# Side-chain edits in a helical minibinder against a Paenibacillus helix-turn-helix protein

The starting design was an 83-residue minibinder that laid two helices, joined by a loop, against a helical surface of its target, a helix-turn-helix domain-containing protein from Paenibacillus. All structures and effects on binding described here were computed by a structure prediction model, and none was measured.

Target sequence: MSIGELIQCHRYDRGMTLAQLSELTGIHKGTISKIENGDVKRPEYKTIRPLADSLQIPLETLVELHITVDKRADTLLFVLQDVIQHSGTAELVTKVGRKFLESPSDDSHALVERLYDFAGHVENKEIQFALYQLIVDSWI

Starting design: SEKEKKKRERDETLAEIKKFMRENKRLFEEFNEARSFLSHSHGHGSDEDLKELKERAEKAFERLKKMMEKLVKIRRELEEFDQ

Modelled complex:
């Protein structure tokens, strides 16, 4: 299932028009239509996140699809922060963190250092422990 | 060589961290469960119990942080050998 199909299916299930979703999110209905139809190869997380929220799509469902299509390090780190802020599980955090460490957009040593610095600012100790575990398991 | 000694130090530190994480995983799980229970169910019923568990978890976590800092320093030194 693609991100576009996910959004479209949930919009139809709720009986919502493109215009209504556009009103709720502030995203142009043409942009929503292009995303739904698969015309946008790599939908921006900042665009699809409000769509998913308005359609009450579970964050985990959206994030698991998004991280398969957008491998950019800065994007994945933003996604990781978003997941943590919205009570994401240690499991989901680990999945996003792993994709971040695997990003082709930066040097692998630099990515580990970036994740370590990020983890140092995480307040939830269970999440911080999960991030440290990921760092240790991936460090070679 | 100096590089190989540093690699051995890295490997020893990694093993120590992994062992520490295994030994303390339950402590962190218990702390998170106790914190969640107090905030969602009964409120203030076990504040003193949570305080003791919190102190144990914080001490263990501070040790983990120090070992992680050591590991990061070793890795940076190893990168300098390659430059």
């Amino acid at each position: 299932m693609s991100i576009g199909e996910l959004i479209q299916c949930h919009r139809y299930d709720r009986g919502m028009t493109l215009a209504q979703l556009s009103e709720l999110t502030g995203i142009h209905k043409g942009t929503i239509s292009k995303i739904e139809n698969g015309d946008v190869k790599r939908p921006e997380y900042k665009t699809i996140r409000p769509l998913a929220d308005s359609l009450q799509i579970p964050l985990e469902t959206l994030v698991e699809l998004h991280i398969t299509v957008d491998k950019r390090a800065d994007t994945l780190l933003f996604v990781l922060q978003d997941v943590i802020q919205h009570s994401g599980t240690a499991e989901l955090v680990t999945k996003v963190g792993r994709k971040f460490l695997e990003s082709p957009s930066d040097d692998s040593h630099a990515l580990v250092e970036r994740l370590y610095d990020f983890a140092g600012h995480v307040e939830n100790k269970e999440i911080q422990f999960a991030l440290y575990q990921l760092i240790v398991d991936s460090w070679i | 060589s100096e590089k190989e000694k540093k690699k051995r130090e890295r490997d020893e530190t990694l093993a120590e961290i992994k062992k520490f994480m295994r030994e303390n995983k339950r402590l962190f799980e218990e702390f998170n469960e106790a914190r969640s229970f107090l905030s969602h169910s009964h409120g203030h019923g076990s504040d003193e119990d949570l305080k003791e568990l919190k102190e144990r978890a914080e001490k263990a976590f501070e040790r983990l942080k120090k070992m992680m800092e050591k590991l990061v320093k070793i890795r940076r030194e190893l990168e300098e050998f390659d430059q």

From the binder's first helix, Ile17, Lys18 and Met21 met the target's Val136, with Met21 also reaching Phe129, Tyr132 and Gln133. From the second, Phe61, Leu64, Met68, Leu71 and Val72 lay along a largely hydrophobic strip running from the target's Phe129 and Tyr132 to Tyr116 and Trp139. Beyond it, the binder's Arg75 and Arg76 formed salt bridges with the target's Glu113.

Each trial was made on the best design up to that point, called the parent, and compared with it.

## Trial 1: N24L

Asn24, in the binder's first helix, had no steady contact with the target. N24L was predicted to make for a better binder, and it was carried forward.

The leucine settled against the target's Phe129, while the binder's Asn32 lost contact with Glu126. Replacing a polar amide with a hydrocarbon side chain probably extended the nonpolar cover over the aromatic ring.

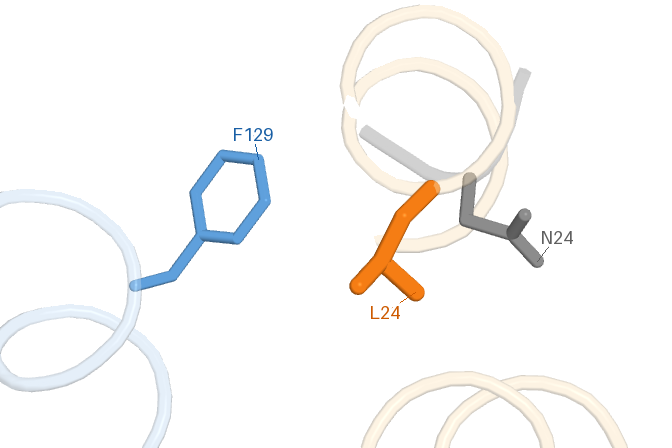
N24L beside the target's Phe129, with the old side chain gray, the new one orange and target residues blue. Throughout, dashed lines are the polar contacts of just the one model drawn; some don't hold up in repeat predictions, and the text doesn't count them.

## Trial 2: L64E

Leu64, in the second helix, rested against the target's Phe129 and Tyr132. With L64E applied, predicted binding fell sharply, and the parent was kept.

The variant could not be placed on the target with confidence, so its contacts were unknown. The likely difficulty was that a carboxylate pressed against aromatic rings gives up its water without finding a compensating charge.

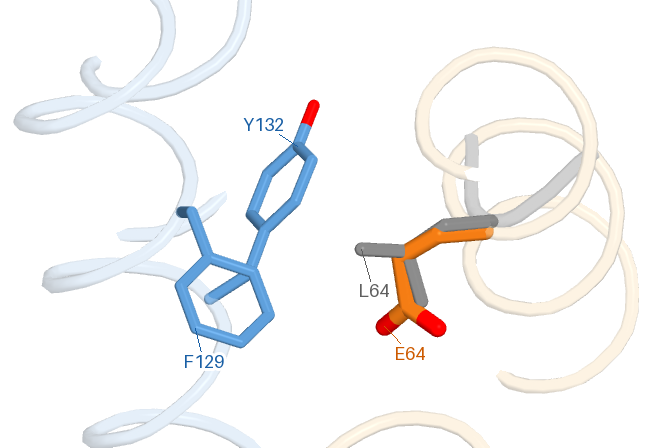
L64E with the target's Phe129 and Tyr132.

## Trial 3: L14F/E69G/R76A

In the first helix, Leu14 grazed the target's Val136 and Trp139. In the second, Glu69 brushed Tyr116 and Arg76 formed a salt bridge with Glu113. Set against the parent, L14F/E69G/R76A was far inferior in predicted binding and was discarded.

No reliable arrangement of the complex emerged. Phenylalanine may have crowded its surroundings, glycine may have loosened the helix, and alanine could not keep the salt bridge, but the trial did not separate these possibilities.

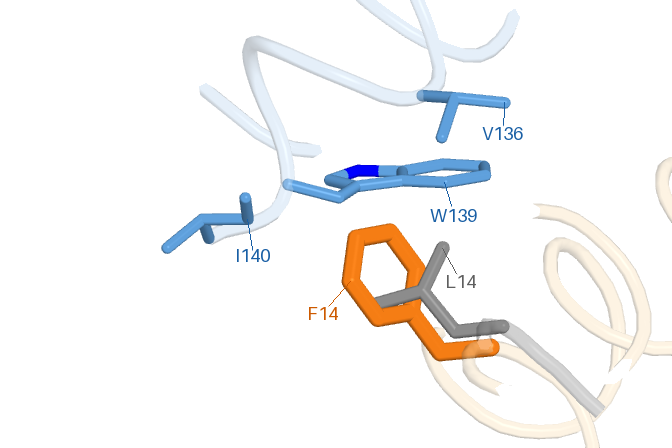
L14F with the target's Val136, Trp139 and Ile140.

## Trial 4: K65A/V72M/E79D

All three positions lay in the second helix. Lys65 leaned on the target's Tyr132, Val72 on Tyr116 and Trp139, and Glu79 on His109, close to the like charge of Glu113. Following K65A/V72M/E79D, the target was expected to be bound better than by the parent, and all three edits were retained.

Ala65 only skimmed Tyr116 and Tyr132, Met72 lay against Glu113 and Tyr116, and Asp79 hydrogen-bonded to His109. Nearby, the binder's Met68 exchanged Tyr116 for Ile135, and Arg75 gained contact with Val112. Methionine's longer reach may have helped, as may a shorter acid that engaged His109 with less repulsion from Glu113. No edit was isolated, so the credit belonged to the set.

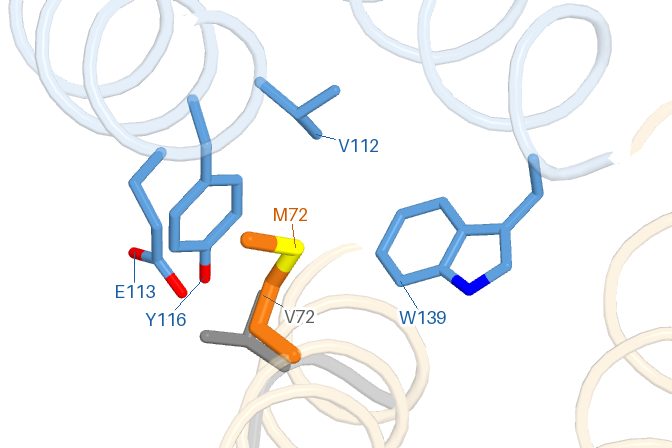
V72M with the target's Val112, Glu113, Tyr116 and Trp139.

## Trial 5: F61M

Phe61, in the second helix, sat among the target's Lys125, Gln128, Phe129 and Tyr132. When introduced into this binder, F61M improved predicted binding, and the variant became the parent.

Methionine touched the same residues, so the contacts alone did not explain the gain. A less bulky side chain may have fitted this site more comfortably than the rigid ring.

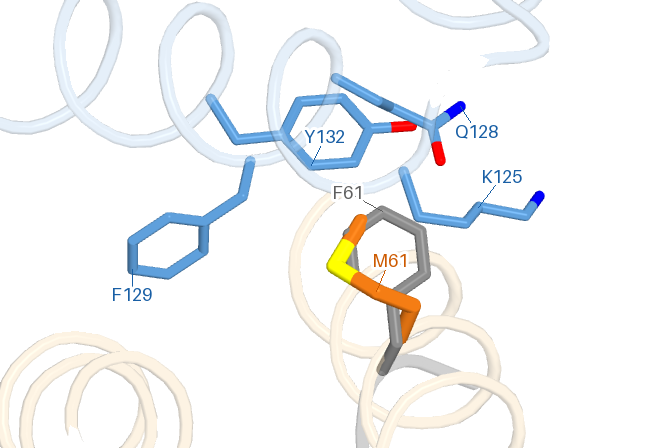
F61M among the target's Lys125, Gln128, Phe129 and Tyr132.

## Trial 6: R75Q

Arg75, late in the second helix, hydrogen-bonded to the target's His109, including its backbone, formed a salt bridge with Glu113, and lay against Val112 and Trp139. According to the model, R75Q probably left recognition of the target intact. The parent stayed.

Glutamine kept only the Trp139 contact, while the binder's Leu14 gained one with Val136. Arginine's polar network thus seemed dispensable, perhaps because such bonds at an exposed edge compete with water and yield little net benefit.

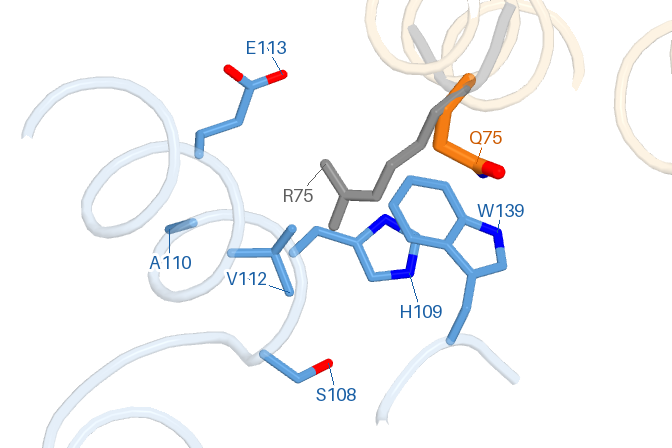
R75Q with the target's His109, Val112, Glu113 and Trp139.

## Trial 7: F37L

Phe37, in the first helix, made no lasting contact with the target. F37L made for an essentially unchanged binder in the prediction and was not adopted.

Leucine also stayed clear of the target. Exchanging one hydrophobic residue for another away from the interface apparently disturbed little.

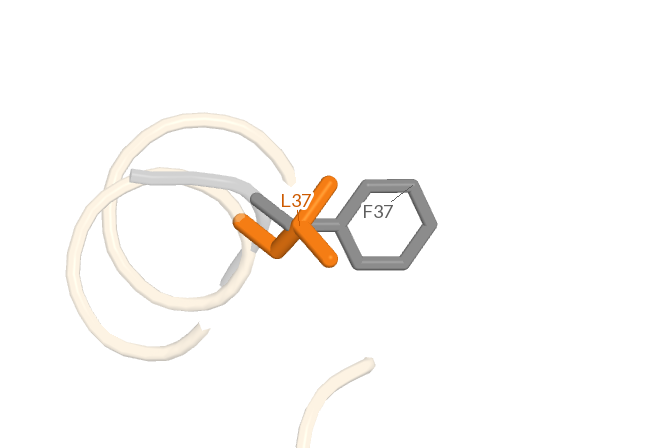
F37L, with no target residue close enough to be drawn.

## Trial 8: K54D

Lys54, in the second helix, had no regular partner on the target. When K54D was applied, modelled binding stayed flat, and the parent was retained.

The aspartate formed a salt bridge with the target's Lys125. The charges were complementary, but a peripheral ion pair may scarcely repay the loss of hydration and side-chain freedom.

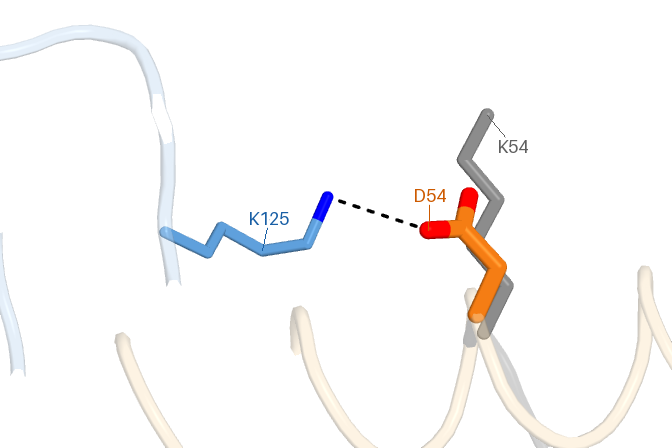
K54D with the target's Lys125.

## Trial 9: S46V

Ser46 lay in the binder's loop, without steady contact with the target. The S46V variant was indistinguishable from the parent in predicted binding and was set aside.

Valine found no partner either, so its added hydrophobic surface presumably had nothing on the target to cover.

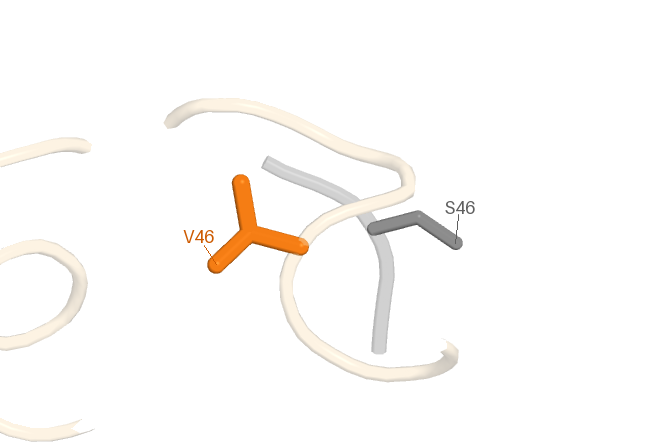
S46V, with no target residue near enough to be shown.

## Trial 10: F28H/L64A/D79Y

Phe28, in the first helix, lay against the target's Lys125, Glu126 and Phe129. In the second helix, Leu64 met Phe129 and Tyr132, and Asp79 hydrogen-bonded to His109. After F28H/L64A/D79Y, the target was predicted to be bound far worse than by the parent, and the edits were dropped.

Neither His28 nor Ala64 held a steady contact, and Tyr79 touched His109 without the hydrogen bond. The binder also lost Asn32's hydrogen bond to Glu126, Met61's contact with Lys125 and Arg75's bond to the His109 backbone, although Ile17 reached Val136 and Met68 reached Tyr116. Stripping hydrophobic cover from Phe129 was a plausible cause, consistent with L64E, but no single edit could be blamed.

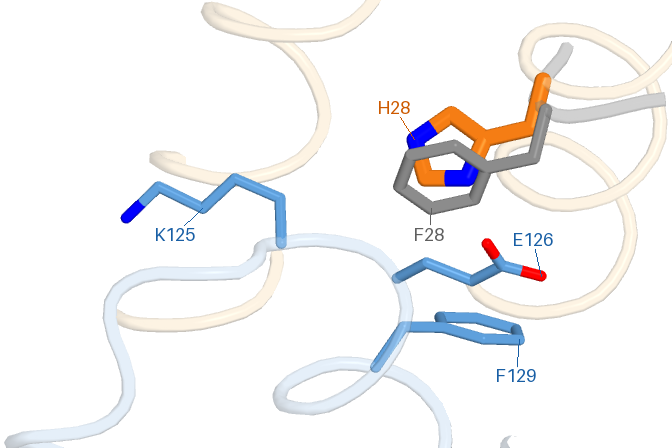
F28H with the target's Lys125, Glu126 and Phe129.

## Trial 11: E69K

Glu69, in the second helix, made only glancing contact with the target's Tyr116. Introducing E69K had no appreciable effect on computed binding, and the parent stood.

Lysine brushed Tyr116 just as lightly. The sign of the charge seemed unimportant at this marginal position, where both residues, unlike the earlier glycine, suited a helix.

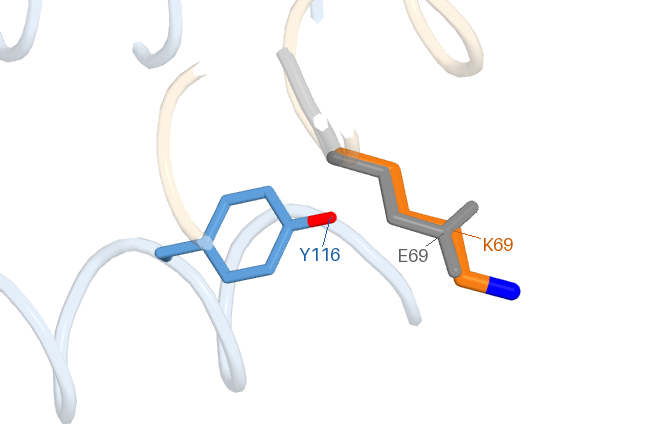
E69K with the target's Tyr116.

## Trial 12: R75L

The parent's Arg75 linked the target's His109 and Glu113 through polar bonds and touched Val112 and Trp139. Per the model, R75L probably preserved recognition of the target at about the same level. It was not carried forward.

Leucine, like glutamine before it, retained only Trp139. Charged, neutral polar and hydrophobic residues had all served here, suggesting that any real contribution came from the contact with tryptophan that they shared.

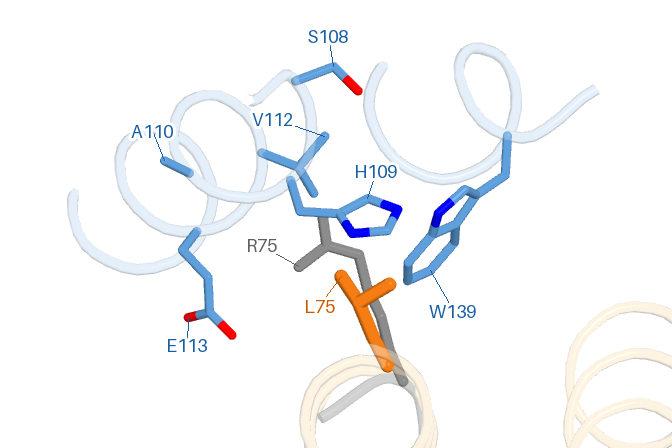
R75L with the target's His109, Val112, Glu113 and Trp139.

## Trial 13: R76Q

Arg76, in the second helix, lay against the target's Glu113 and formed a salt bridge with it. R76Q was predicted to give an equivalent binder, so arginine was kept.

Glutamine made no steady contact with the target. The salt bridge appeared expendable, possibly because Arg75 still paired with Glu113. Its loss alone was therefore an unlikely explanation for trial 3, although that trial used alanine and an earlier parent.

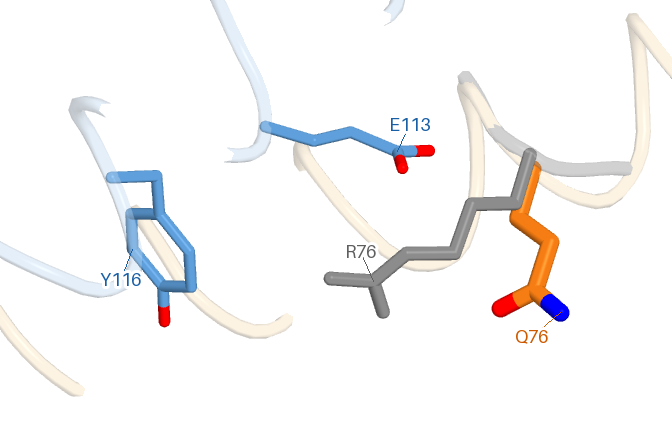
R76Q with the target's Glu113 and Tyr116.

## Trial 14: L71W

Leu71, in the second helix, rested on the target's Trp139. With L71W in place, expected binding held level, and the edit was not taken up.

The new tryptophan reached Val136 as well as Trp139. The binder's Leu14 also met Val136, Met68 met Tyr116, and Glu69 hydrogen-bonded to Tyr116, but Arg75 lost its hydrogen bonds to His109. Since those bonds had already seemed dispensable, a simple trade was doubtful, and the added contacts may just have been worth little.

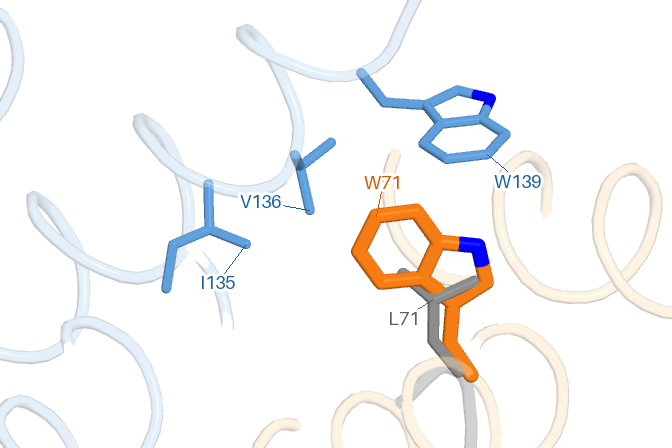
L71W with the target's Ile135, Val136 and Trp139.

## Trial 15: M61V

Met61, in the second helix, contacted the target's Lys125, Gln128, Phe129 and Tyr132. Compared with the parent, the M61V variant showed about the same predicted binding, and methionine remained.

Valine kept Lys125 and Gln128 but fell short of the aromatic rings. The binder's Glu58 gained contact with Lys125 and Ala65 with Tyr132, while Phe28 lost Lys125. Because valine matched methionine, the earlier gain over phenylalanine more likely reflected relief from bulk than anything peculiar to methionine.

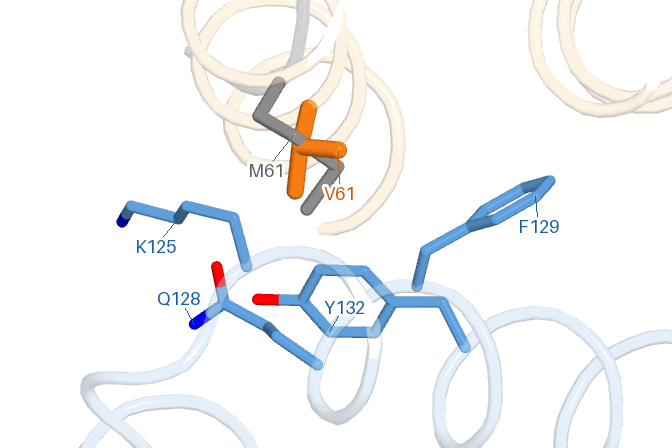
M61V among the target's Lys125, Gln128, Phe129 and Tyr132.

## Trial 16: M72W

Met72, in the second helix, lay against the target's Val112, Glu113 and Tyr116. Following M72W, the target was modelled as bound about as well as by the parent, which was kept.

Tryptophan preserved those contacts, added Ile135 and Trp139, and hydrogen-bonded to Glu113. The binder's Met68 shifted from Ile135 to Tyr116. The site had room for the ring, which may partly have taken over surface that a neighbor already covered.

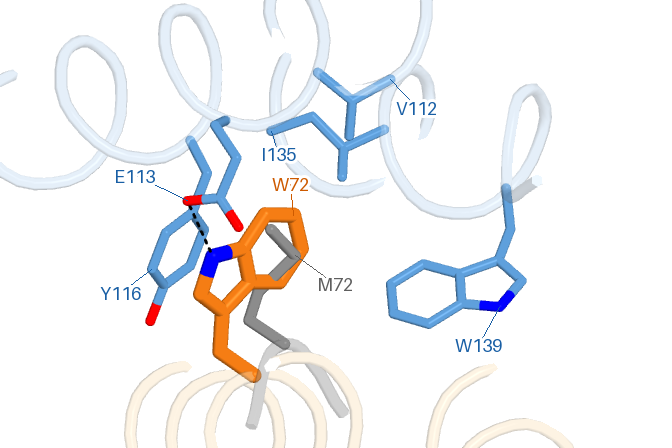
M72W with the target's Val112, Glu113, Tyr116, Ile135 and Trp139.

## Trial 17: R76N

The parent's Arg76 was paired with the target's Glu113 in a salt bridge. In this binder, R76N had no evident effect on predicted binding and was not retained.

Asparagine only grazed Glu113, and the binder's Asp79 lost its hydrogen bond to His109. As with glutamine, the result suggested that the polar bonds at this end contributed little individually.

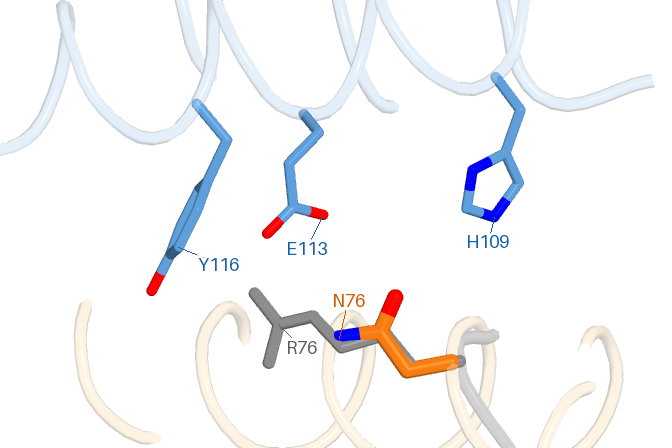
R76N with the target's His109, Glu113 and Tyr116.

## The resulting design

The best design overall was the trial 5 variant, carrying N24L/F61M/K65A/V72M/E79D. It was predicted to bind far better than the starting design, with a confidently modelled interface.

Final design: SEKEKKKRERDETLAEIKKFMRELKRLFEEFNEARSFLSHSHGHGSDEDLKELKERAEKAMERLAKMMEKLMKIRRELDEFDQ

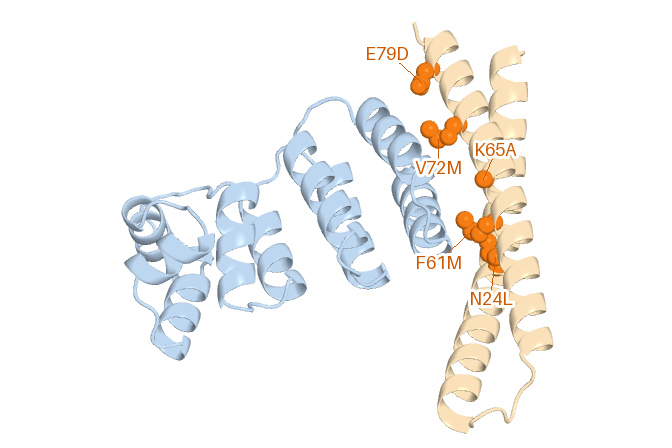
The whole final complex, with the target pale blue, the binder pale orange and side chains that differ from the start as orange spheres.

## What the target wants from a binder

The predictions favored hydrophobic cover of the target's Phe129 and Tyr132, supplied collectively by the binder's Met21, Leu24, Phe28, Met61 and Leu64. The clearest preferences were leucine over asparagine at position 24, methionine or valine in place of phenylalanine at 61, and leucine over glutamate at 64. Met68, Leu71 and Met72 continued the interface across the target's Ile135, Val136, Trp139 and Tyr116, with tryptophan tolerated but unrewarded at 71 and 72. Ala65, Met72 and Asp79 were favored as a set, while Met21 and Met68 were never varied.

The polar rim was more permissive. Removing either arginine's salt bridge to the target's Glu113, or adding one to Lys125, left predicted binding about the same. The predictions argued most directly against an acid at binder position 64. With less certainty, because the edits came in groups, they also disfavored shrinking Leu64 while making Phe28 more polar, and the combination that put a bulky ring at 14 and a glycine within the second helix.